Interviewer: The target is an RNA-binding S4 domain-containing protein from Acidaminococcus fermentans.

Target sequence: MSIGAAPVSASFAALNDIPPREERVKEIKTTVPSLRLDVVAAAGYGVSRTRMSDEIAADKIKVNWQGAKNSSQPIKAGDIISMRGRGRVEVCEIIGQTKKGRISILLKRFI

Starting nanobody, numbered sequentially: EVQLVESGGGLVQAGGSLRLSCAASGSYSTYFLSRWYRQAPGKQRELVASIYGNGRIEYVDSVKGRFTISRDNAENTLYLQMNSLKPEDTAVYYCWDVDKRRSGREYWGQGTQVTVSS

Backbone model:
């Protein structure tokens, strides 16, 4: 493996000076009744909880690059959920509880 | 492409310390998750420690209180400080990382041998 200078082009800003394109990210601020995988992932992907449970049972969901254990797997801030063919959801923050006992969360959907 | 290069392994007496380093090549990476794994001869690779993008840290029970994972994002380097080493810590240690910019692609280091003599 060679350690050397990157190729340089003088015709425009050098290619190595152009920052990589930012991935598309959608922030989702919402409340959920619990921090179960099926609940949080459904909110992040915009699908029903029933559909998410089906995807988990079909082994289409990973949490932190490991296969999901079950629909009720606890989710924590910093967890990264992925669904085959649908990208990733990062659980950025567990903000707190509302007066009605729902849990306010911040998610990022990577498309 | 991200390349991970481990260093700091070696032979040490029980009770001693080692610090492993894992240098990552690349620019502008914001990692989702970094880990150390280890594999003793004849055994499956096991998770040792994790550090998440938000700073959350997890350890396997057998190393809690003895090992410390840390990350220097400015230097793109992952560390494992191993104190109070035991013969059962003998293994090849691997760093593992994922990169947001490459769709969460996993990368493994080559491994560094740690041998703890009695």
């Amino acid at each position: 493996m060679s350690i050397g200078a990157a190729p340089v082009s003088a015709s425009f800003a050098a290619l190595n000076d152009i920052p990589p394109r930012e991935e598309r990210v959608k922030e989702i601020k919402t409340t959920v009744p619990s921090l179960r995988l099926d609940v949080v992932a459904a909110a992040g992907y915009g699908v029903s909880r029933t559909r998410m449970s089906d995807e988990i049972a079909a082994d289409k969901i990973k949490v932190n690059w490991q296969g999901a254990k079950n629909s009720s797997q606890p989710i924590k801030a910093g967890d990264i959920i992925s669904m085959r063919g649908r990208g990733r959801v990062e659980v950025c923050e567990i903000i707190g509880q509302t007066k009605k006992g729902r849990i306010s969360i911040l998610l990022k959907r990577f498309i | 492409e991200v390349q991970l290069v481990e260093s700091g392994g070696g032979l040490v007496q029980a009770g001693g310390s080692l610090r492993l380093s894992c240098a990552a090549s690349g620019s502008y990476s914001t990692y989702f998750l970094s880990r150390w794994y280890r594999q003793a001869p004849g055994k499956q690779r096991e998770l040792v420690a994790s550090i998440y993008g938000n700073g959350r840290i997890e350890y396997v029970d057998s190393v809690k209180g003895r090992f410390t994972i840390s990350r220097d994002n400015a230097e793109n380097t992952l560390y494992l400080q191993m104190n109070s080493l035991k013969p059962e810590d003998t293994a090849v240690y691997y760093c593992w990382d994922v990169d947001k910019r490459r769709s969460g692609r996993e990368y493994w280091g080559q491994g560094t041998q740690v041998t703890v003599s009695s």

Designer: All structures and binding outcomes here are computed predictions, not measurements.

Interviewer: The first design is Y28→M/Y52→F. In the binder, Y28 has no lasting contact, while Y52 in CDR2 rests on target N64. What happens?

Designer: Predicted binding is improved, and this becomes the parent. M28 stays uninvolved, whereas F52 touches target N64 and G78. Dropping the hydroxyl may let the ring fit more snugly, though neither mutation is tested alone.

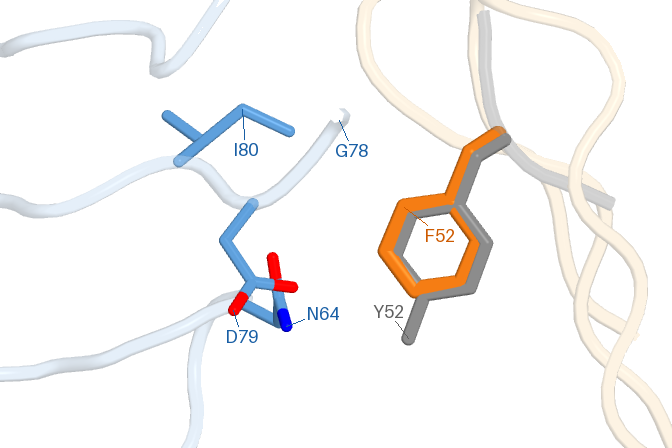
Y52→F near target N64 and G78, with the old side chain gray, the new orange and target residues blue. Only one of the repeated predictions is pictured each time, with dashes for its possible hydrogen bonds; the description keeps to bonds found in a majority of the models.

Interviewer: What about L33→M/E106→I? L33 in CDR1 lies against target N64 and W65, and E106 in CDR3 against W65.

Designer: The modelled interaction gets much weaker, with no reliable placement of the binder. Either mutation could disturb the fit around W65.

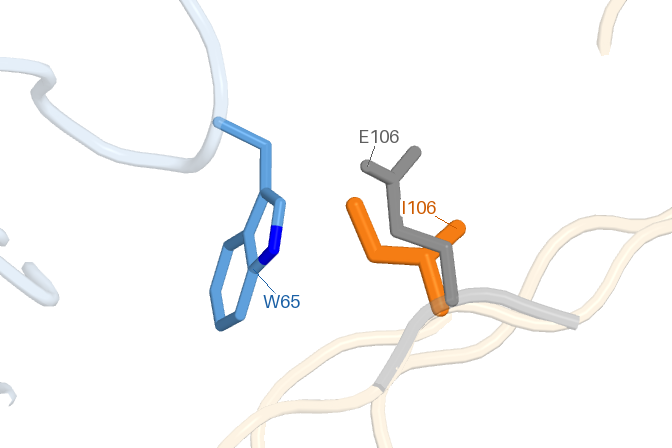
E106→I beside target W65.

Interviewer: K100→R/S103→G alters CDR3. K100 forms a salt bridge with target E90 and touches F110; S103 hydrogen-bonds through its backbone to target R88.

Designer: This is a far poorer predicted binder. It shifts, R100 finds no steady partner, G103 only grazes target Q66, and binder E58 loses its salt bridge to target K76. Glycine may make the loop too flexible.

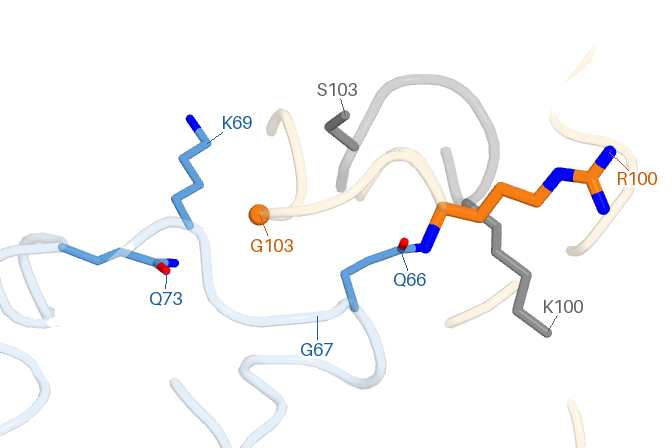
K100→R/S103→G with target Q66, G67, K69 and Q73.

Interviewer: And F32→I/R35→H, in CDR1? F32 covers target W65, I80 and F110, while R35 hydrogen-bonds to target N64's backbone.

Designer: Predicted binding is sharply reduced, and no convincing complex emerges. Isoleucine lacks the flat ring that probably suits this hydrophobic patch, and histidine may not reach N64.

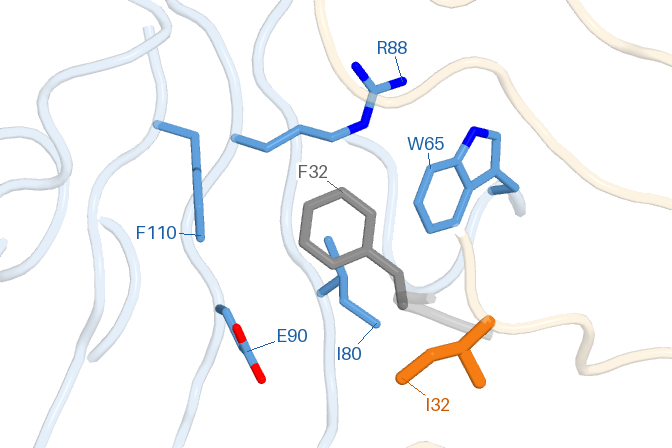
F32→I among target W65, I80 and F110.

Interviewer: Suppose the mutations are L33→M/E58→D, with L33 touching target N64 and W65, and E58 paired with target K76?

Designer: That is predicted to impair binding. M33 keeps both contacts, but D58 loses the salt bridge, probably because it is one carbon shorter. Since methionine can fit here, suspicion for the earlier, larger drop leans toward E106→I.

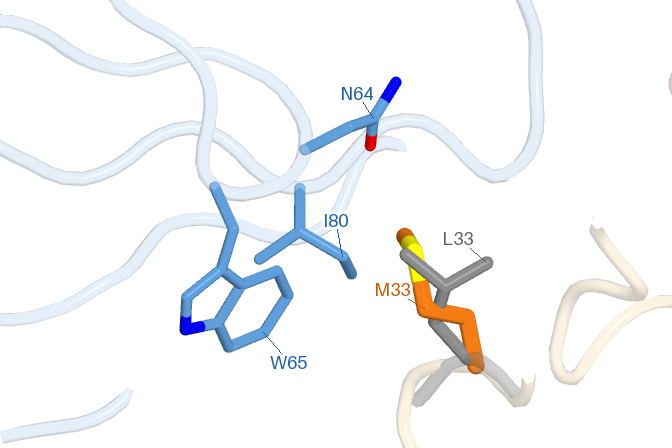
L33→M beside target N64, W65 and I80.

Interviewer: Now R56→N/S103→N. R56 in CDR2 lies along target K76, hydrogen-bonds to A77's backbone and forms a salt bridge with D79. S103 has its backbone bond to target R88.

Designer: By the model, it is much less likely to bind. N103 keeps that bond and adds others to target R88 and E23, but N56 merely brushes target A77. Losing arginine's reach and charge seems to outweigh those gains.

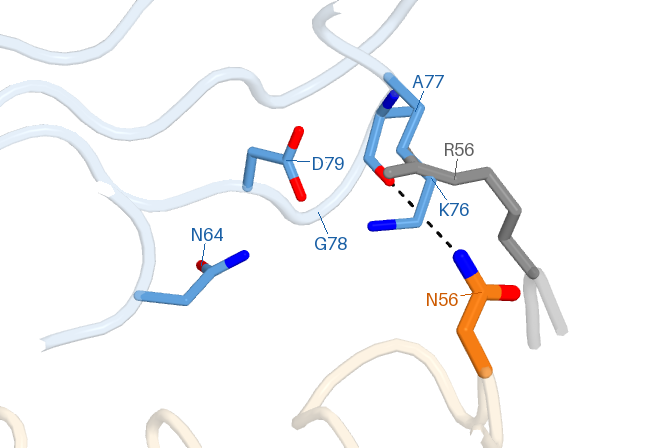
R56→N near target K76, A77 and D79.

Interviewer: How does E58→L/W96→F fare? E58 pairs with target K76, and W96 in CDR3 presses on target W65.

Designer: Predicted binding falls steeply, leaving the binder's position uncertain. Leucine cannot form a salt bridge, and the smaller ring may cover W65 less well.

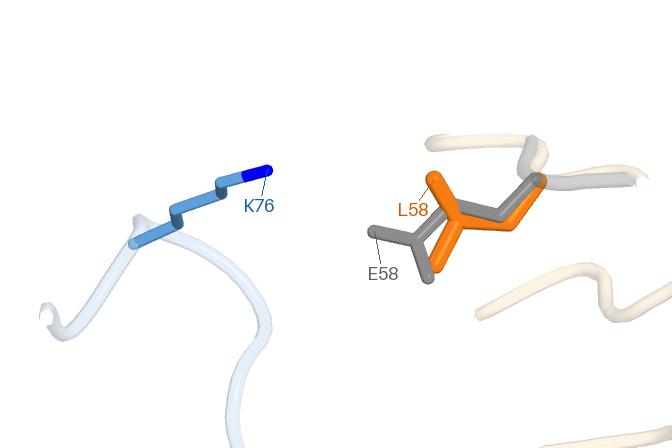
E58→L beside target K76.

Interviewer: Take F32→W/K100→R. F32 sits on target W65, I80 and F110; K100 meets target E90 and F110.

Designer: The modelled interaction gets stronger, making this the new parent. W32 keeps the hydrophobic contacts, also touches target R88 and hydrogen-bonds to E90, which phenylalanine's ring cannot do. R100 stays on F110 but pairs with target E23, despite like-charged target K108 nearby. Binder R101 gains a backbone-to-backbone bond with target R21. The mutations may cooperate, since K100→R also appeared in a much poorer predicted binder.

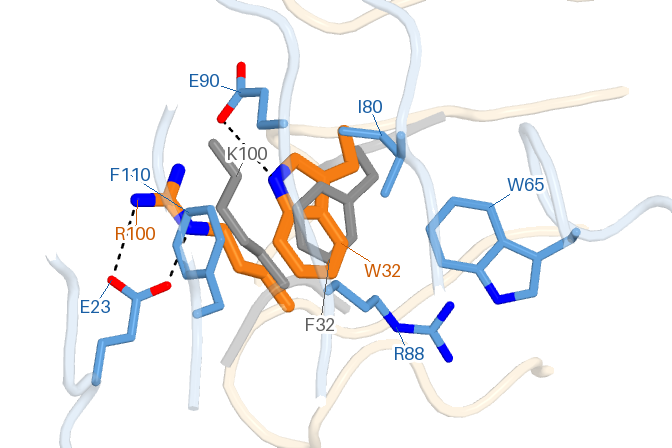
F32→W/K100→R with target E23, W65, I80, R88, E90 and F110.

Interviewer: What of W32→R/R56→K? W32 spans that hydrophobic patch and bonds to target E90; R56 engages target K76, A77 and D79.

Designer: Predicted binding is greatly reduced, with no trustworthy arrangement. R32 would bring charge onto a greasy surface near target R88, and lysine offers fewer hydrogen-bonding options than arginine.

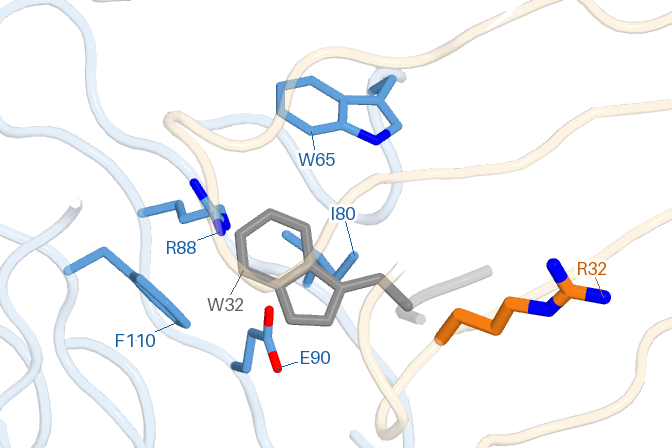
W32→R among target W65, I80, R88, E90 and F110.

Interviewer: And L33→W/R56→W, replacing the leucine on target N64 and W65 and the arginine paired with target D79?

Designer: It is a much poorer predicted binder, and the model cannot place it with confidence. W33 may crowd the interface, while W56 gives up the salt bridge.

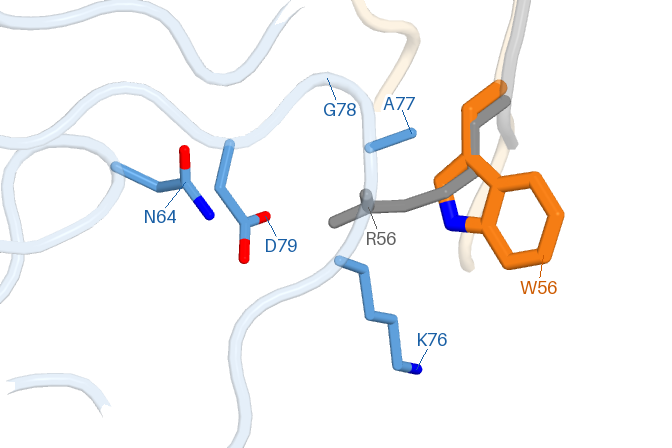
R56→W near target K76, A77 and D79.

Interviewer: Consider R35→Q/R101→H. R35 bonds to target N64's backbone. R101 touches target P20 and E23 and shares a backbone bond with R21.

Designer: The modelled interaction weakens. The binder shifts, Q35 only skims target N64 and Q66, and H101 retains just P20. Binder Y37 gains a bond to Q66 and R100 moves to target E90, but binder G104 loses its backbone bond to target W65. The shorter side chains apparently anchor less well.

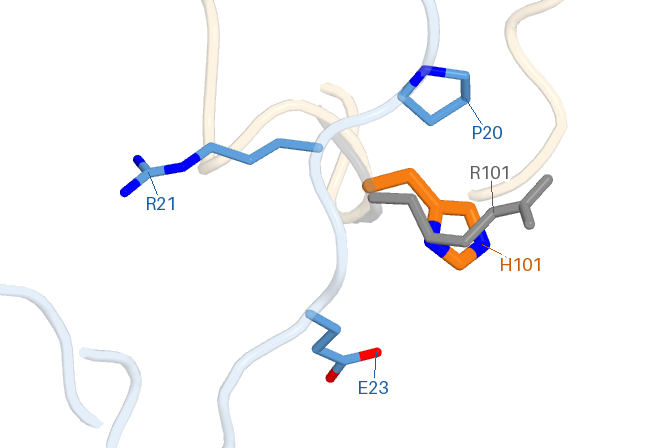
R101→H beside target P20, R21 and E23.

Interviewer: What follows from W32→F/R100→I? W32 covers the hydrophobic patch and bonds to target E90, while R100 meets target E23 and F110.

Designer: These are predicted to impair binding. In a shifted complex, I100 takes over target W65, I80 and F110, leaving F32 against E90. Binder R101 and R102 lose their bonds to the backbone of target R21 and I18. Hydrophobic coverage alone seems not to replace the polar links.

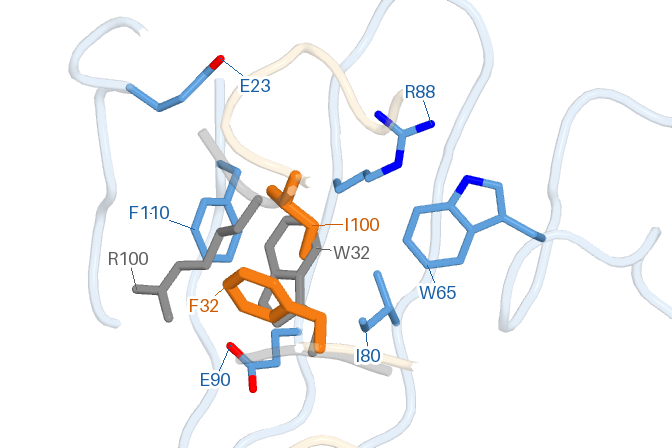
W32→F/R100→I with target E23, W65, I80, E90 and F110.

Interviewer: And S103→E/R105→K? S103's backbone bonds to target R88, and R105 hardly reaches target I18.

Designer: Predicted binding is essentially unchanged, so the parent stays. E103 preserves the bond, which needs no particular side chain, and K105 has no stable contact, giving up very little.

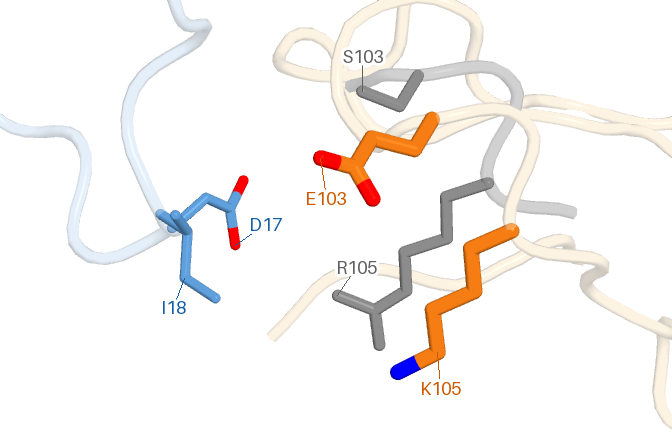
S103→E/R105→K near target D17 and I18.

Interviewer: How about R35→S/R100→K, where R35 bonds to target N64 and R100 meets target E23 and F110?

Designer: By the model, this is less likely to bind. S35 loses contact, and K100 pairs with target E90 while still touching F110. As with Q35, the binder shifts, its Y37 bonds to target Q66 and its G104 releases target W65. That repetition suggests R35 helps set the orientation.

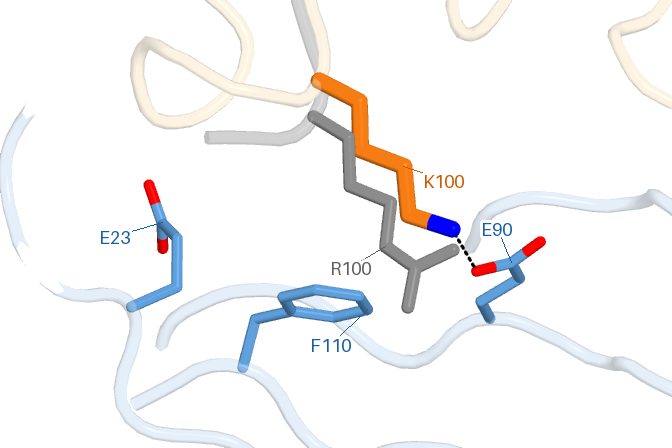
R100→K with target E23, E90 and F110.

Interviewer: Then R56→Y/R102→H? R56 engages target K76, A77 and D79. R102 bonds to target I18's backbone and lies over P19 and P20.

Designer: Predicted binding is heavily reduced. The binder moves, Y56 keeps only K76, and H102 disengages. Binder F52 picks up K76, but ring contacts seem a poor trade for the arginines' polar bonds.

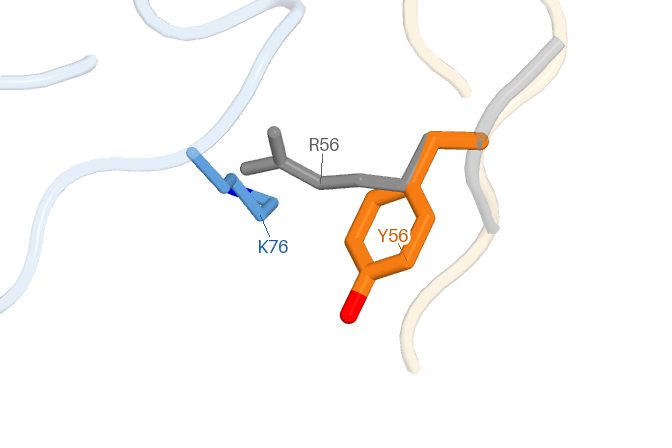
R56→Y beside target K76.

Interviewer: What does F52→G/R102→G do? F52 rests on target N64 and G78, and R102 on target I18, P19 and P20.

Designer: The modelled interaction becomes far weaker, without a dependable binding position. Removing both side chains presumably strips away packing and loosens CDR2 and CDR3.

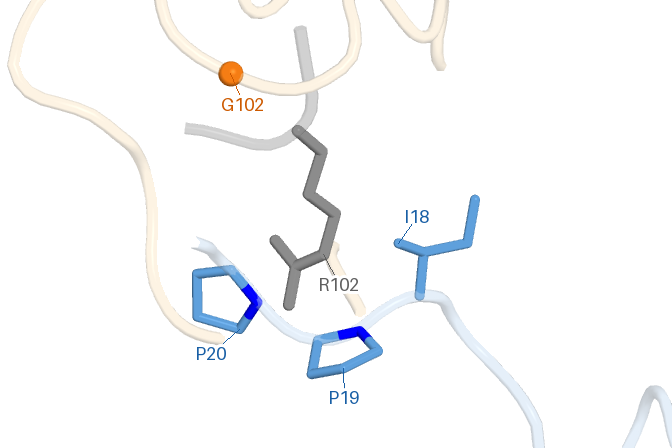
R102→G near target I18, P19 and P20.

Interviewer: And W96→V/Y107→N? W96 leans on target W65, while Y107 makes no persistent contact.

Designer: This is predicted to impair binding severely, and no credible complex appears. As with F96, a smaller side chain may leave W65 poorly covered, though Y107 could also support the loop's shape.

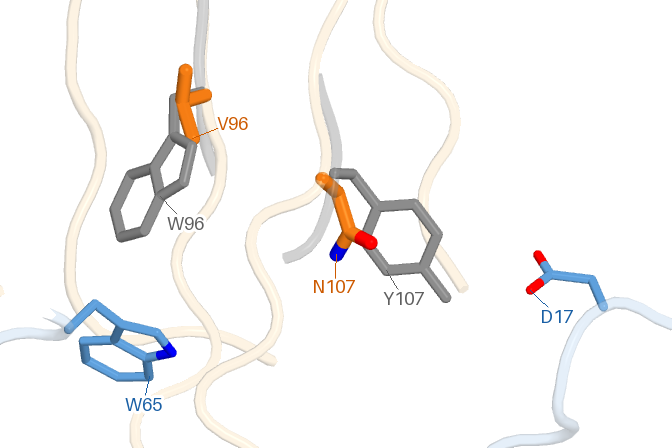
W96→V/Y107→N with target D17 and W65.

Interviewer: Which design comes out best, and what does this target want?

Designer: The best carries Y28→M/F32→W/Y52→F/K100→R. It is a far better predicted binder than the start, with a confidently modelled interface.

Final sequence: EVQLVESGGGLVQAGGSLRLSCAASGSMSTYWLSRWYRQAPGKQRELVASIFGNGRIEYVDSVKGRFTISRDNAENTLYLQMNSLKPEDTAVYYCWDVDRRRSGREYWGQGTQVTVSS

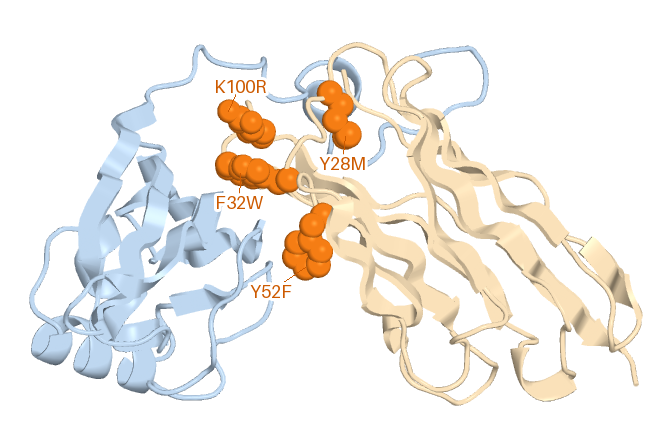
The final complex, with the target pale blue, the binder pale orange and side chains differing from the start as orange spheres.

Designer: The predictions favor surrounding target W65 with binder W32, L33, W96, V98 and E106, with position 32 offering a large ring that also bonds to target E90. They favor phenylalanine at binder 52, against target N64 and G78.

Around that core, they favor long, charged side chains: binder R35 for target N64's backbone, R56 for target A77 and D79, probably E58 for target K76, and R100 through R102 for target E23 and the I18–R21 loop. Binder 103 and 105 look more tolerant.

They disfavor shrinking the aromatics, replacing those arginines, adding bulk at 33 or putting glycine into contacting loops. Because the mutations come in pairs, each single-position preference remains an inference.